# Design review of a minibinder against Lin0147

Target, Lin0147: MSQKLYNMKFAAVYLALIAKVERKGGKAESVHQVTSWLTGYEVSDVLACLDRDVTYGDFFRQAPYYVPERIAITGKICGVRIEEIDDPLMQEIRRLDKLVDWLAKGKTSQQVLEKYEKHK

Starting binder: NREIARQLLEVFLDKFRELVEYNGPKAFEPDEDDDDDDDDAGLPPIVQFLNWGKDWLPYIIELALQ

Predicted structure:
């Protein structure tokens, strides 16, 4: 089910997200910025997790502050609607997947964040 | 690293299984209710997954060849 993903090392999964964005001409820094915005980790803390034995599941379980605006991150990622995901932990993971997908499609981190913050 | 590549491939396959369980037969049908402004919006869920996967798989392959 989802246990394999949760038990993977954060670095292993996170580096795959960076590679996806960079393959499309985007910047690793943009991935750090959207991750920091979503989870409340500072960018330096996100980067420190790359050198630690932190699991992907624990990274999301231990996030300092999930930003309220993230609820606007809806729609499909990989054919599944984010707002219909029952597992709260998987829902947050898929929110990050959606943000990274926008970056891979050519949006800057600023454009992605402005999209979701304009509901202010 | 082949072990990391194997684990990522298993995650990729788990995402595929999740998609099939969520959509059932509709996985192959256009999604008329999808109002996202995403370029993939409205495409059949399987096509959305395959488009997503074409970026993930090259990385897995590169790791497996190291």
């Amino acid at each position: 089910m989802s246990q394999k993903l949760y038990n993977m090392k954060f670095a292993a999964v996170y580096l795959a997200l960076i590679a996806k964005v960079e393959r499309k001409g985007g910047k690793a820094e943009s991935v750090h910025q959207v991750t920091s915005w979503l989870t409340g980790y500072e960018v330096s803390d996100v980067l420190a997790c790359l050198d630690r034995d932190v699991t992907y599941g624990d990274f999301f379980r231990q996030a300092p502050y999930y930003v309220p605006e993230r609820i606007a991150i809806t729609g499909k990622i990989c054919g599944v609607r984010i707002e219909e995901i029952d597992d709260p932990l998987m829902q947050e993971i898929r929110r990050l997947d959606k943000l990274v997908d926008w970056l891979a499609k050519g949006k800057t981190s600023q454009q992605v964040l402005e999209k979701y913050e304009k509901h202010k | 690293n082949r072990e990391i590549a194997r684990q990522l491939l298993e995650v990729f396959l788990d995402k595929f299984r999740e998609l099939v369980e969520y959509n059932g037969p509709k996985a192959f049908e256009p999604d008329e209710d999808d109002d996202d402004d995403d370029d993939d919006a409205g495409l059949p869920p399987i096509v959305q997954f395959l488009n997503w996967g074409k970026d993930w798989l090259p990385y897995i392959i590169e790791l497996a060849l190291q």

All structures and binding outcomes here were computed predictions, not laboratory measurements.

## 1. Q48S+E62Y

Both edits fell in the binder's second helix, where Gln48 grazed target Lys76 and Gly79, and Glu62 formed a salt bridge with target Arg23. The pair was predicted to be tolerated, so the starting design remained the template for further edits. Ser48 kept the marginal contacts, while Tyr62 found no stable partner, suggesting that the Glu62 bridge was dispensable in this setting.

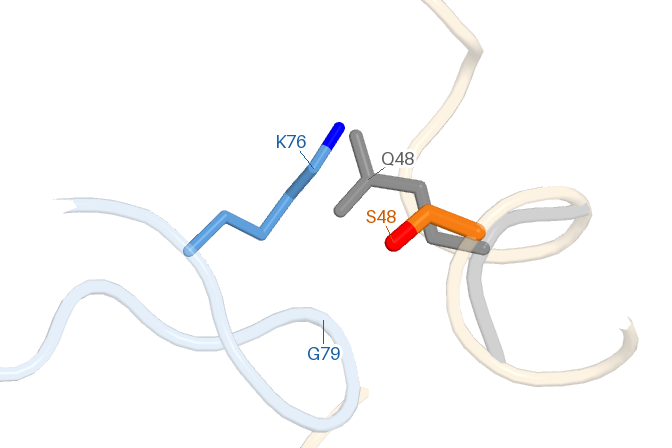
Q48S beside target Lys76 and Gly79, with the old side chain gray, the new one orange and target residues blue. Throughout, dashed lines are the polar contacts of just the one model drawn; the text counts only contacts that most of the models share.

## 2. K15R+P58I

In the binder's first helix, Lys15 lay against the like-charged target Arg94 and paired with target Asp97. In the second, Pro58 rested on target Arg23. Predicted to be advantageous, this variant became the template. Arg15 retained both partners and also reached target Cys78, while Ile58 stayed on Arg23. Arginine's longer reach or the removal of a helical proline may have helped, but neither edit was tested alone.

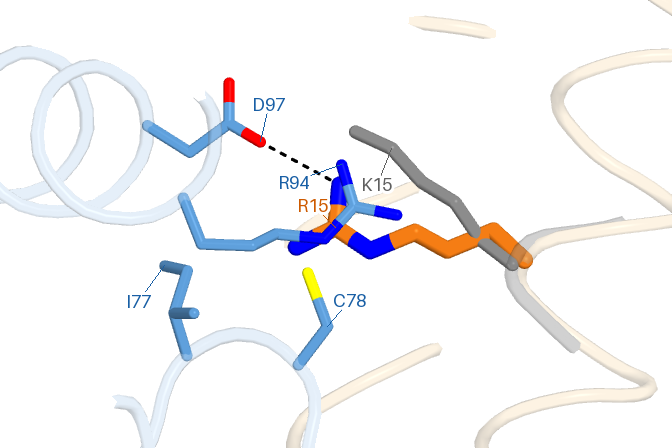
K15R with target Ile77, Cys78, Arg94 and Asp97.

## 3. R15K+D37S

Binder Arg15 touched target Cys78, Arg94 and Asp97, and Asp37, in the binder's acidic loop, bridged to target Lys115. The edits were predicted to be damaging and were dropped. Lys15 stayed near Arg94 without the other two contacts, and Ser37 held Lys115 through a hydrogen bond. Giving up salt bridges at both sites was a plausible cause.

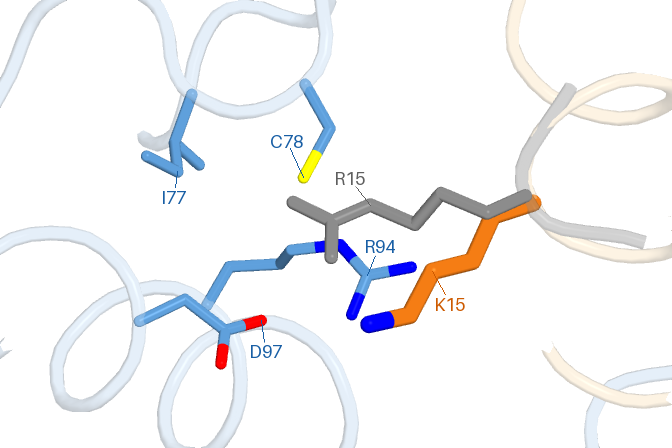
R15K with target Ile77, Cys78, Arg94 and Asp97.

## 4. D14E+R15F

Binder Asp14 touched target Met1 and paired with target Lys4, while its neighbor Arg15 met target Cys78, Arg94 and Asp97. Replacing both was predicted to be tolerated, and the template stood. Glu14 preserved the aspartate's contacts, and Phe15 leaned on target Leu5 and Arg94. Nonpolar packing may have offset the lost bridge to Asp97.

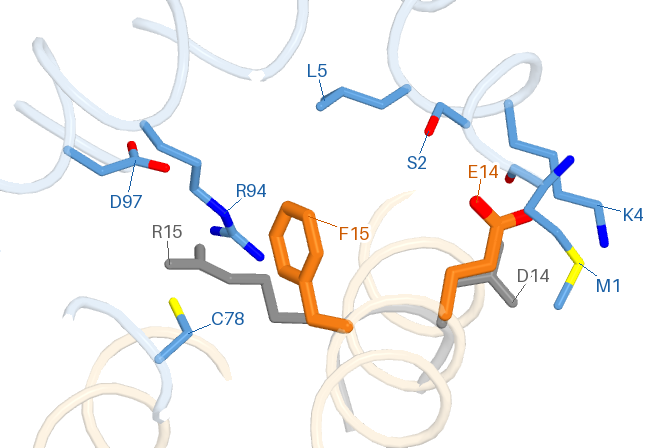
D14E+R15F among target Met1, Lys4, Leu5, Cys78, Arg94 and Asp97.

## 5. L19M+D39P

Leu19, in the binder's first helix, only brushed target Cys78, Gly79 and Val80, and Asp39 in its loop had no lasting partner. This combination was predicted to be advantageous and was carried forward. Met19 settled against target Gly79 and Pro39 against target Lys105. Binder Asn23 also gained a hydrogen bond to target Lys76, although the loop lost contacts with target Arg81 and Lys98. A better fit by flexible methionine, a loop stiffened by proline, or both could have contributed.

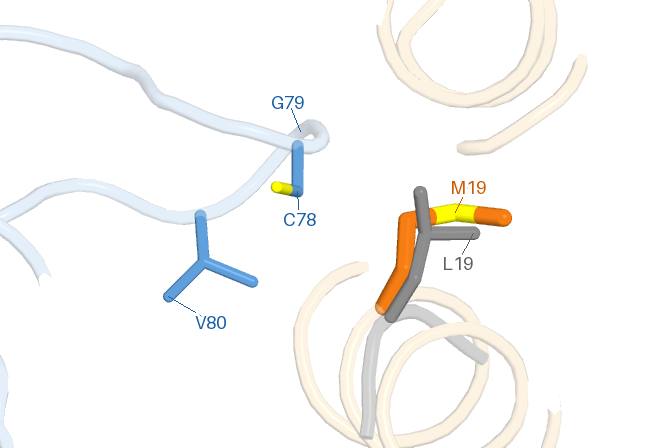
L19M beside target Cys78, Gly79 and Val80.

## 6. V11W+N23E

On the binder's first helix, Val11 sat against target Leu5, and Asn23 hydrogen-bonded to target Lys76 and the backbone of target Gly79. The variant was predicted to be severely damaging and was discarded. Trp11 still touched Leu5, while Glu23 formed a salt bridge with Lys76 but lost the backbone bond, which a carboxylate cannot donate. That loss, or tryptophan's bulk at a valine site, may have been responsible.

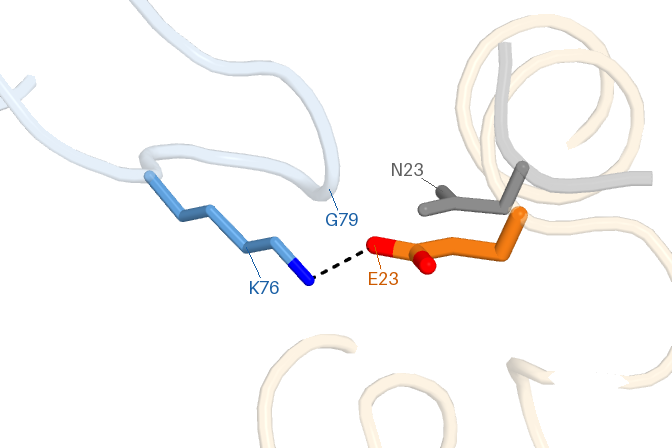
N23E with target Lys76 and Gly79.

## 7. R15L

In the current template, binder Arg15 lay against target Arg94 without bridging to target Asp97. Leucine was predicted to be tolerated there but was not adopted. It made only slight contact with Arg94, and binder Glu18 lost its bridge to that residue, while binder Val11 and Asp14 gained contacts with target Lys4. A positive charge at position 15 thus appeared unnecessary.

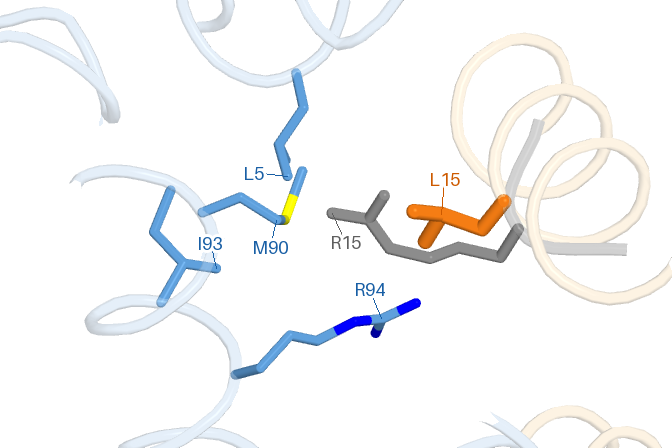
R15L among target Leu5, Met90, Ile93 and Arg94.

## 8. P39W+Q48Y

Binder Pro39 rested on target Lys105, and binder Gln48 skimmed target Lys76 and Gly79. Placing aromatics at both was predicted to be damaging, so the template was kept. Trp39 still met Lys105, and Tyr48 spread across target Lys76 through Gly79, hydrogen-bonding to the Lys76 backbone. However, binder Asn23, Asp37 and Asp38 lost interactions with target Lys76, Trp102 and Lys98, respectively. The added bulk may have displaced more useful contacts than it created.

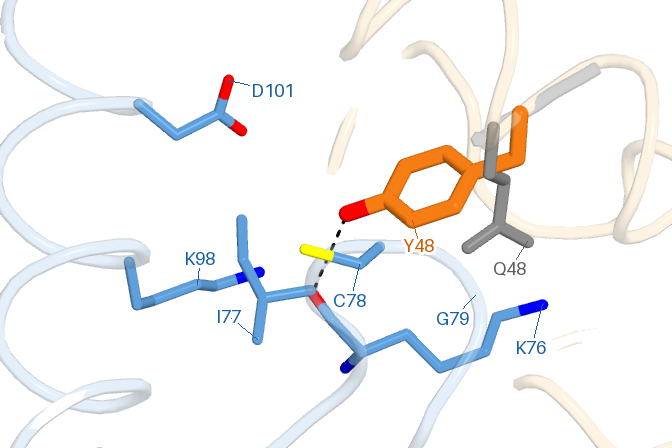
Q48Y with target Lys76 through Gly79, Lys98 and Asp101.

## 9. R15F+P25D

Binder Arg15 lay alongside target Arg94, whereas Pro25 in the binder's loop had no regular target contact. The prediction was that both edits together were tolerated, leaving the template unchanged. Phe15 packed against target Met90 and Arg94, and Asp25 remained unengaged. The ring's packing perhaps balanced the loss of binder Glu18's bridge to Arg94.

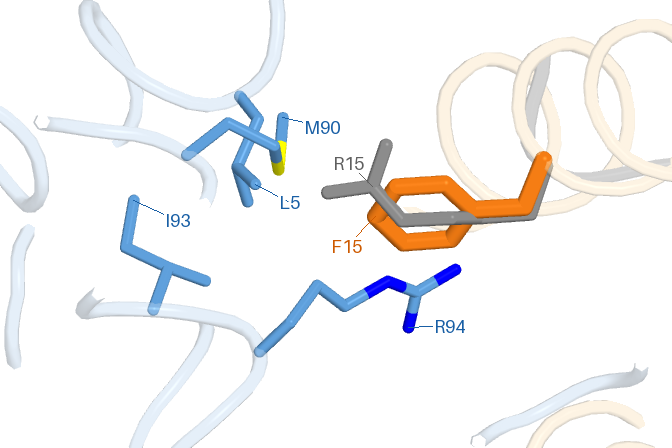
R15F near target Leu5, Met90, Ile93 and Arg94.

## 10. R15F

Here binder Arg15, next to target Arg94, was the only residue replaced. This too was predicted to be tolerated and was not carried forward. Phe15 again met target Met90 and Arg94, and binder Glu18 again lost its bridge. The match with the previous variant implied that P25D had contributed little.

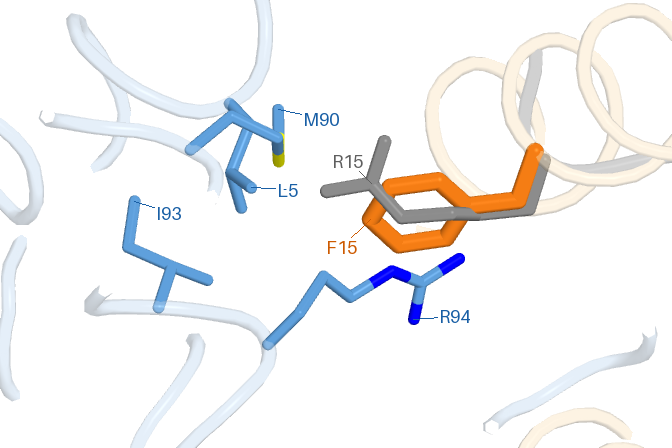
R15F with target Leu5, Met90, Ile93 and Arg94.

## 11. R15D+D40L

Both binder residues sat near like charges: Arg15 by target Arg94, and Asp40 by target Asp101 while bridging to target Lys105. The variant was predicted to be tolerated, and the template stayed. Asp15 paired with Arg94 as binder Glu18 let go, and Leu40 packed against Lys105 as binder Pro39 lost that contact. The new residues seemed largely to take over their neighbors' roles.

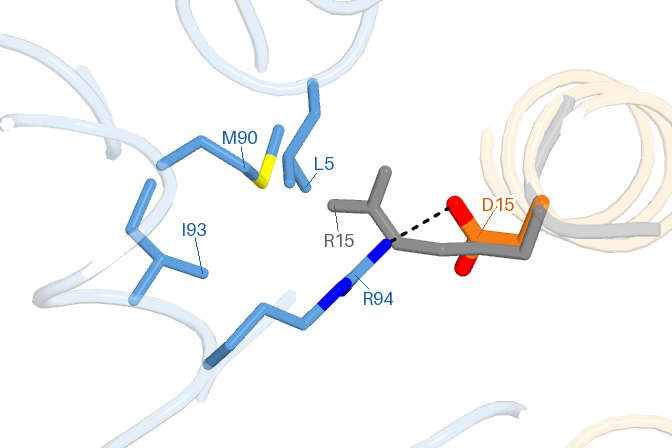
R15D among target Leu5, Met90, Ile93 and Arg94.

## 12. D40Q+D55Y

Binder Asp40 paired with target Lys105. Asp55, on the binder's second helix, touched target Lys20 and bridged to target Arg23 and Lys24. Removing both acids was predicted to be damaging, and neither edit was kept. Gln40 and Tyr55 lay against the same partners without salt bridges. Since Asp40 had been replaced without net cost in variant 11, the likelier cause was the missing charge at position 55, opposite a basic patch.

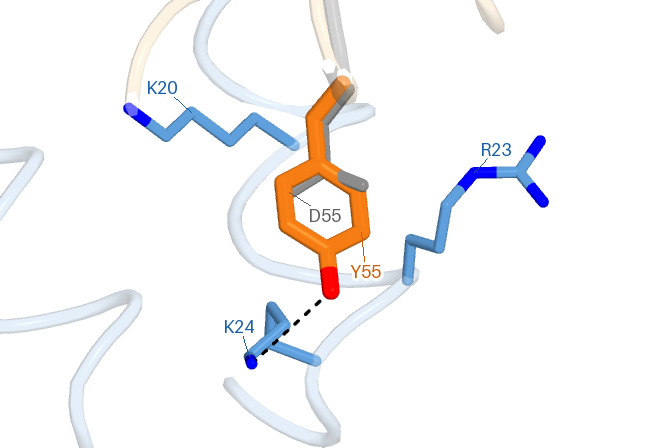
D55Y facing target Lys20, Arg23 and Lys24.

## 13. F49Y

Phe49, in the binder's second helix, rested against target Cys78. Adding a hydroxyl was predicted to be tolerated, and the template retained phenylalanine. Tyr49 made the same contact and no new one, so the shared ring probably supplied whatever this position offered.

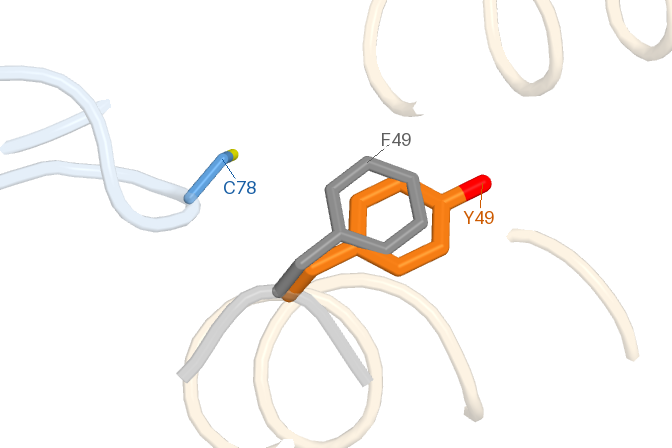
F49Y beside target Cys78.

## 14. Q7Y+E18Y

Along the binder's first helix, Gln7 touched target Met8 and Glu18 paired with target Arg94. The two tyrosines were predicted to be tolerated but did not enter the template. Tyr7 stayed on Met8, while Tyr18 and binder Met19 both reached target Val80. This packing may have compensated for losing the salt bridge and the bond between binder Asn23 and target Lys76.

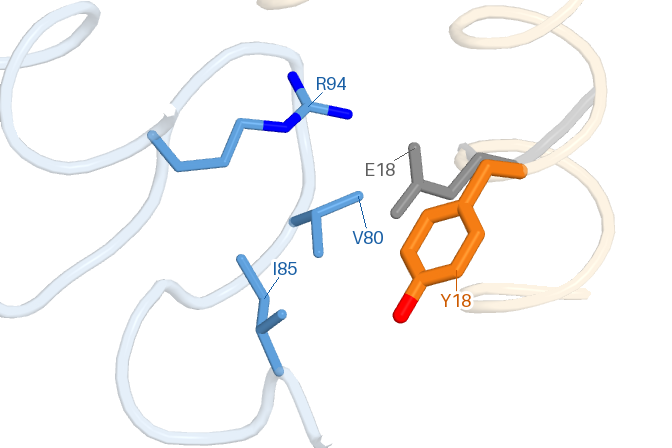
E18Y with target Val80, Ile85 and Arg94.

## 15. W56E

Trp56, on the binder's second helix, lay against target Ala16. This single edit was predicted to be advantageous and gave the new template. Glu56 itself only grazed target Lys20. Elsewhere, binder Val11, Arg15 and Gln48 gained packing against target Lys4, Cys78 and Gly79, respectively, and binder Asp55 lost its bridge to target Arg23. Glutamate's own contacts did not explain the gain, though a smaller, acidic residue near a basic surface may have let the binder seat better.

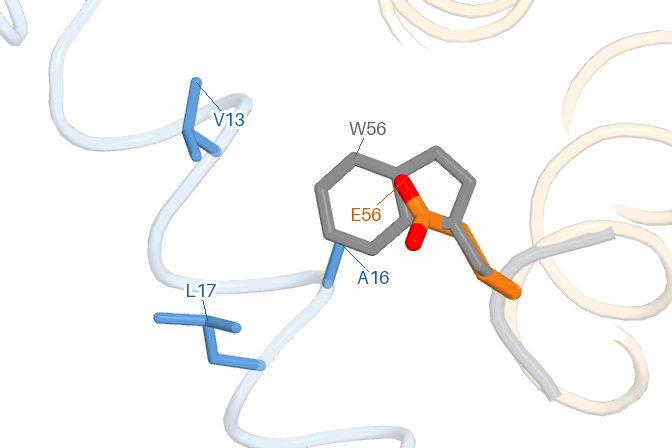
W56E near target Val13, Ala16 and Leu17.

## 16. Y59F+E62I

Binder Tyr59 covered target Ala16 and Ala19, and binder Glu62 paired with target Arg23. These edits were predicted to be damaging and were set aside. Phe59 kept both alanines and added target Leu15, while Ile62 scarcely reached Arg23. The lost bridge was an incomplete explanation, because variant 1 had also removed it. The missing hydroxyl, isoleucine's fit or the changed template could each have mattered.

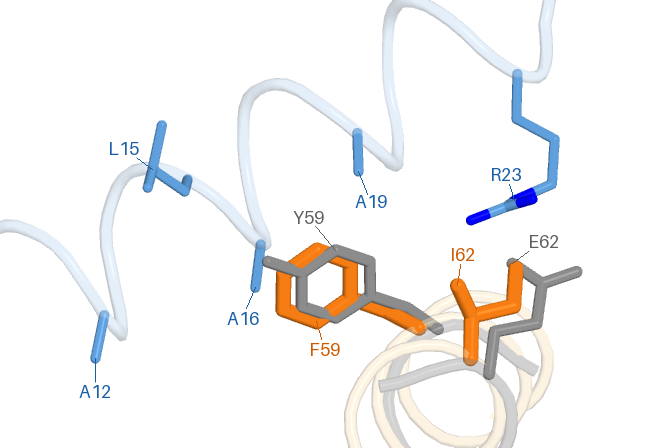
Y59F+E62I with target Ala12, Leu15, Ala16, Ala19 and Arg23.

## 17. K54M

Lys54, in the binder's second helix, stood close to the like-charged target Lys24. Methionine was predicted to be tolerated, with no change of template. Met54 had no consistent partner, while binder Asp55 regained its bridge to target Arg23 and binder Arg15 left target Cys78. Any repulsion between the lysines was probably minor.

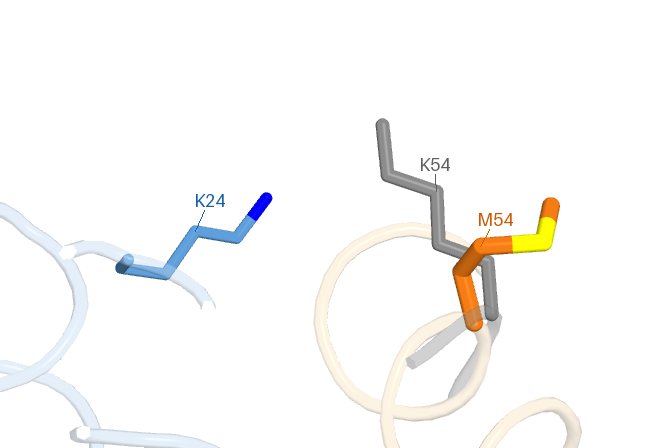
K54M beside target Lys24.

## 18. E56Q

Binder Glu56 lightly touched target Lys20. Its neutral counterpart was predicted to be tolerated, and the template kept glutamate. Gln56 grazed target Ala16 and Lys20, while binder Trp52 lost contact with target Leu17, Ile77 and Asp97. The earlier gain at position 56 therefore seemed to owe more to removing tryptophan than to adding a negative charge.

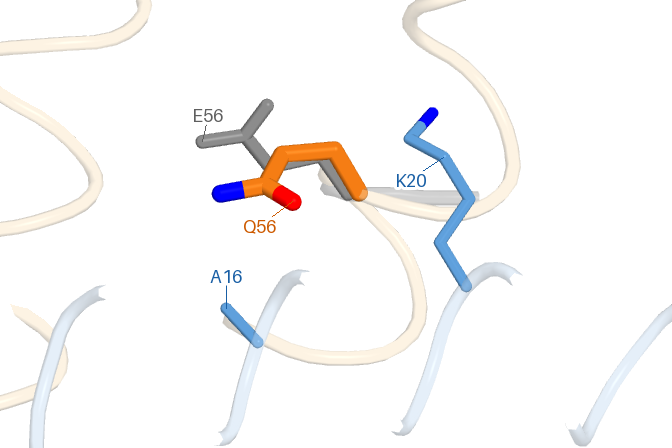
E56Q with target Ala16 and Lys20.

## The resulting design and what the predictions favored

The best design was variant 15, which carried K15R+L19M+D39P+W56E+P58I. Together these edits were predicted to be strongly advantageous over the start, and the interface was modelled with confidence.

Final binder: NREIARQLLEVFLDRFREMVEYNGPKAFEPDEDDDDDDPDAGLPPIVQFLNWGKDELIYIIELALQ

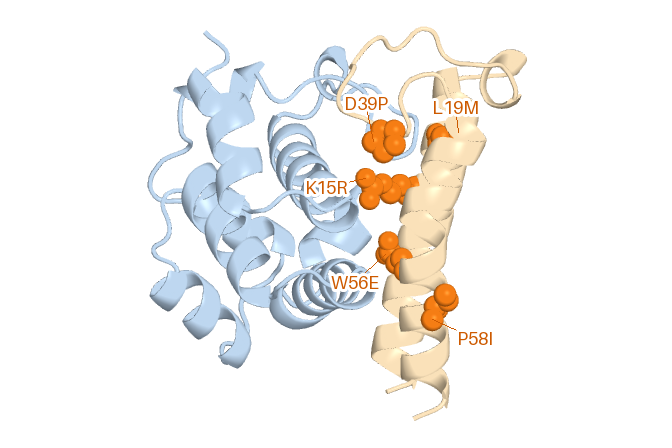
The final complex, with the target pale blue, the binder pale orange and side chains that differ from the start as orange spheres.

On the binder's first helix, the predictions favored keeping compact Val11 against target Lys4 and Leu5, and hydrogen-bonding Asn23 at target Gly79; replacing them together was severely damaging. Binder Met19 also met Gly79, and the unedited Tyr22 engaged target Val80 and Glu84. Position 15 accepted basic, acidic and nonpolar side chains, although the variant restoring lysine fared worse.

In the binder's loop, the favored arrangement placed acidic Asp37 and Asp38 among target Lys98, Lys105, Lys107 and Lys115, with Pro39 alongside. On its second helix, Trp52 made the broadest contact, including target Leu17, Lys20, Ile77, Cys78 and Val100, but was never edited. The predictions also favored an acid at position 55 facing target Lys24, a smaller polar residue at 56, and Ile58, Tyr59 and Glu62 along target Ala16, Ala19 and Arg23.

They argued against tryptophan at binder position 56 and, on the less certain evidence of paired edits, against large aromatics at 11, 39, 48 and 55 or removing the polar groups at 59 and 62 together. Overall, they favored preserving the polar contacts with this basic surface over adding bulk to cover more of it.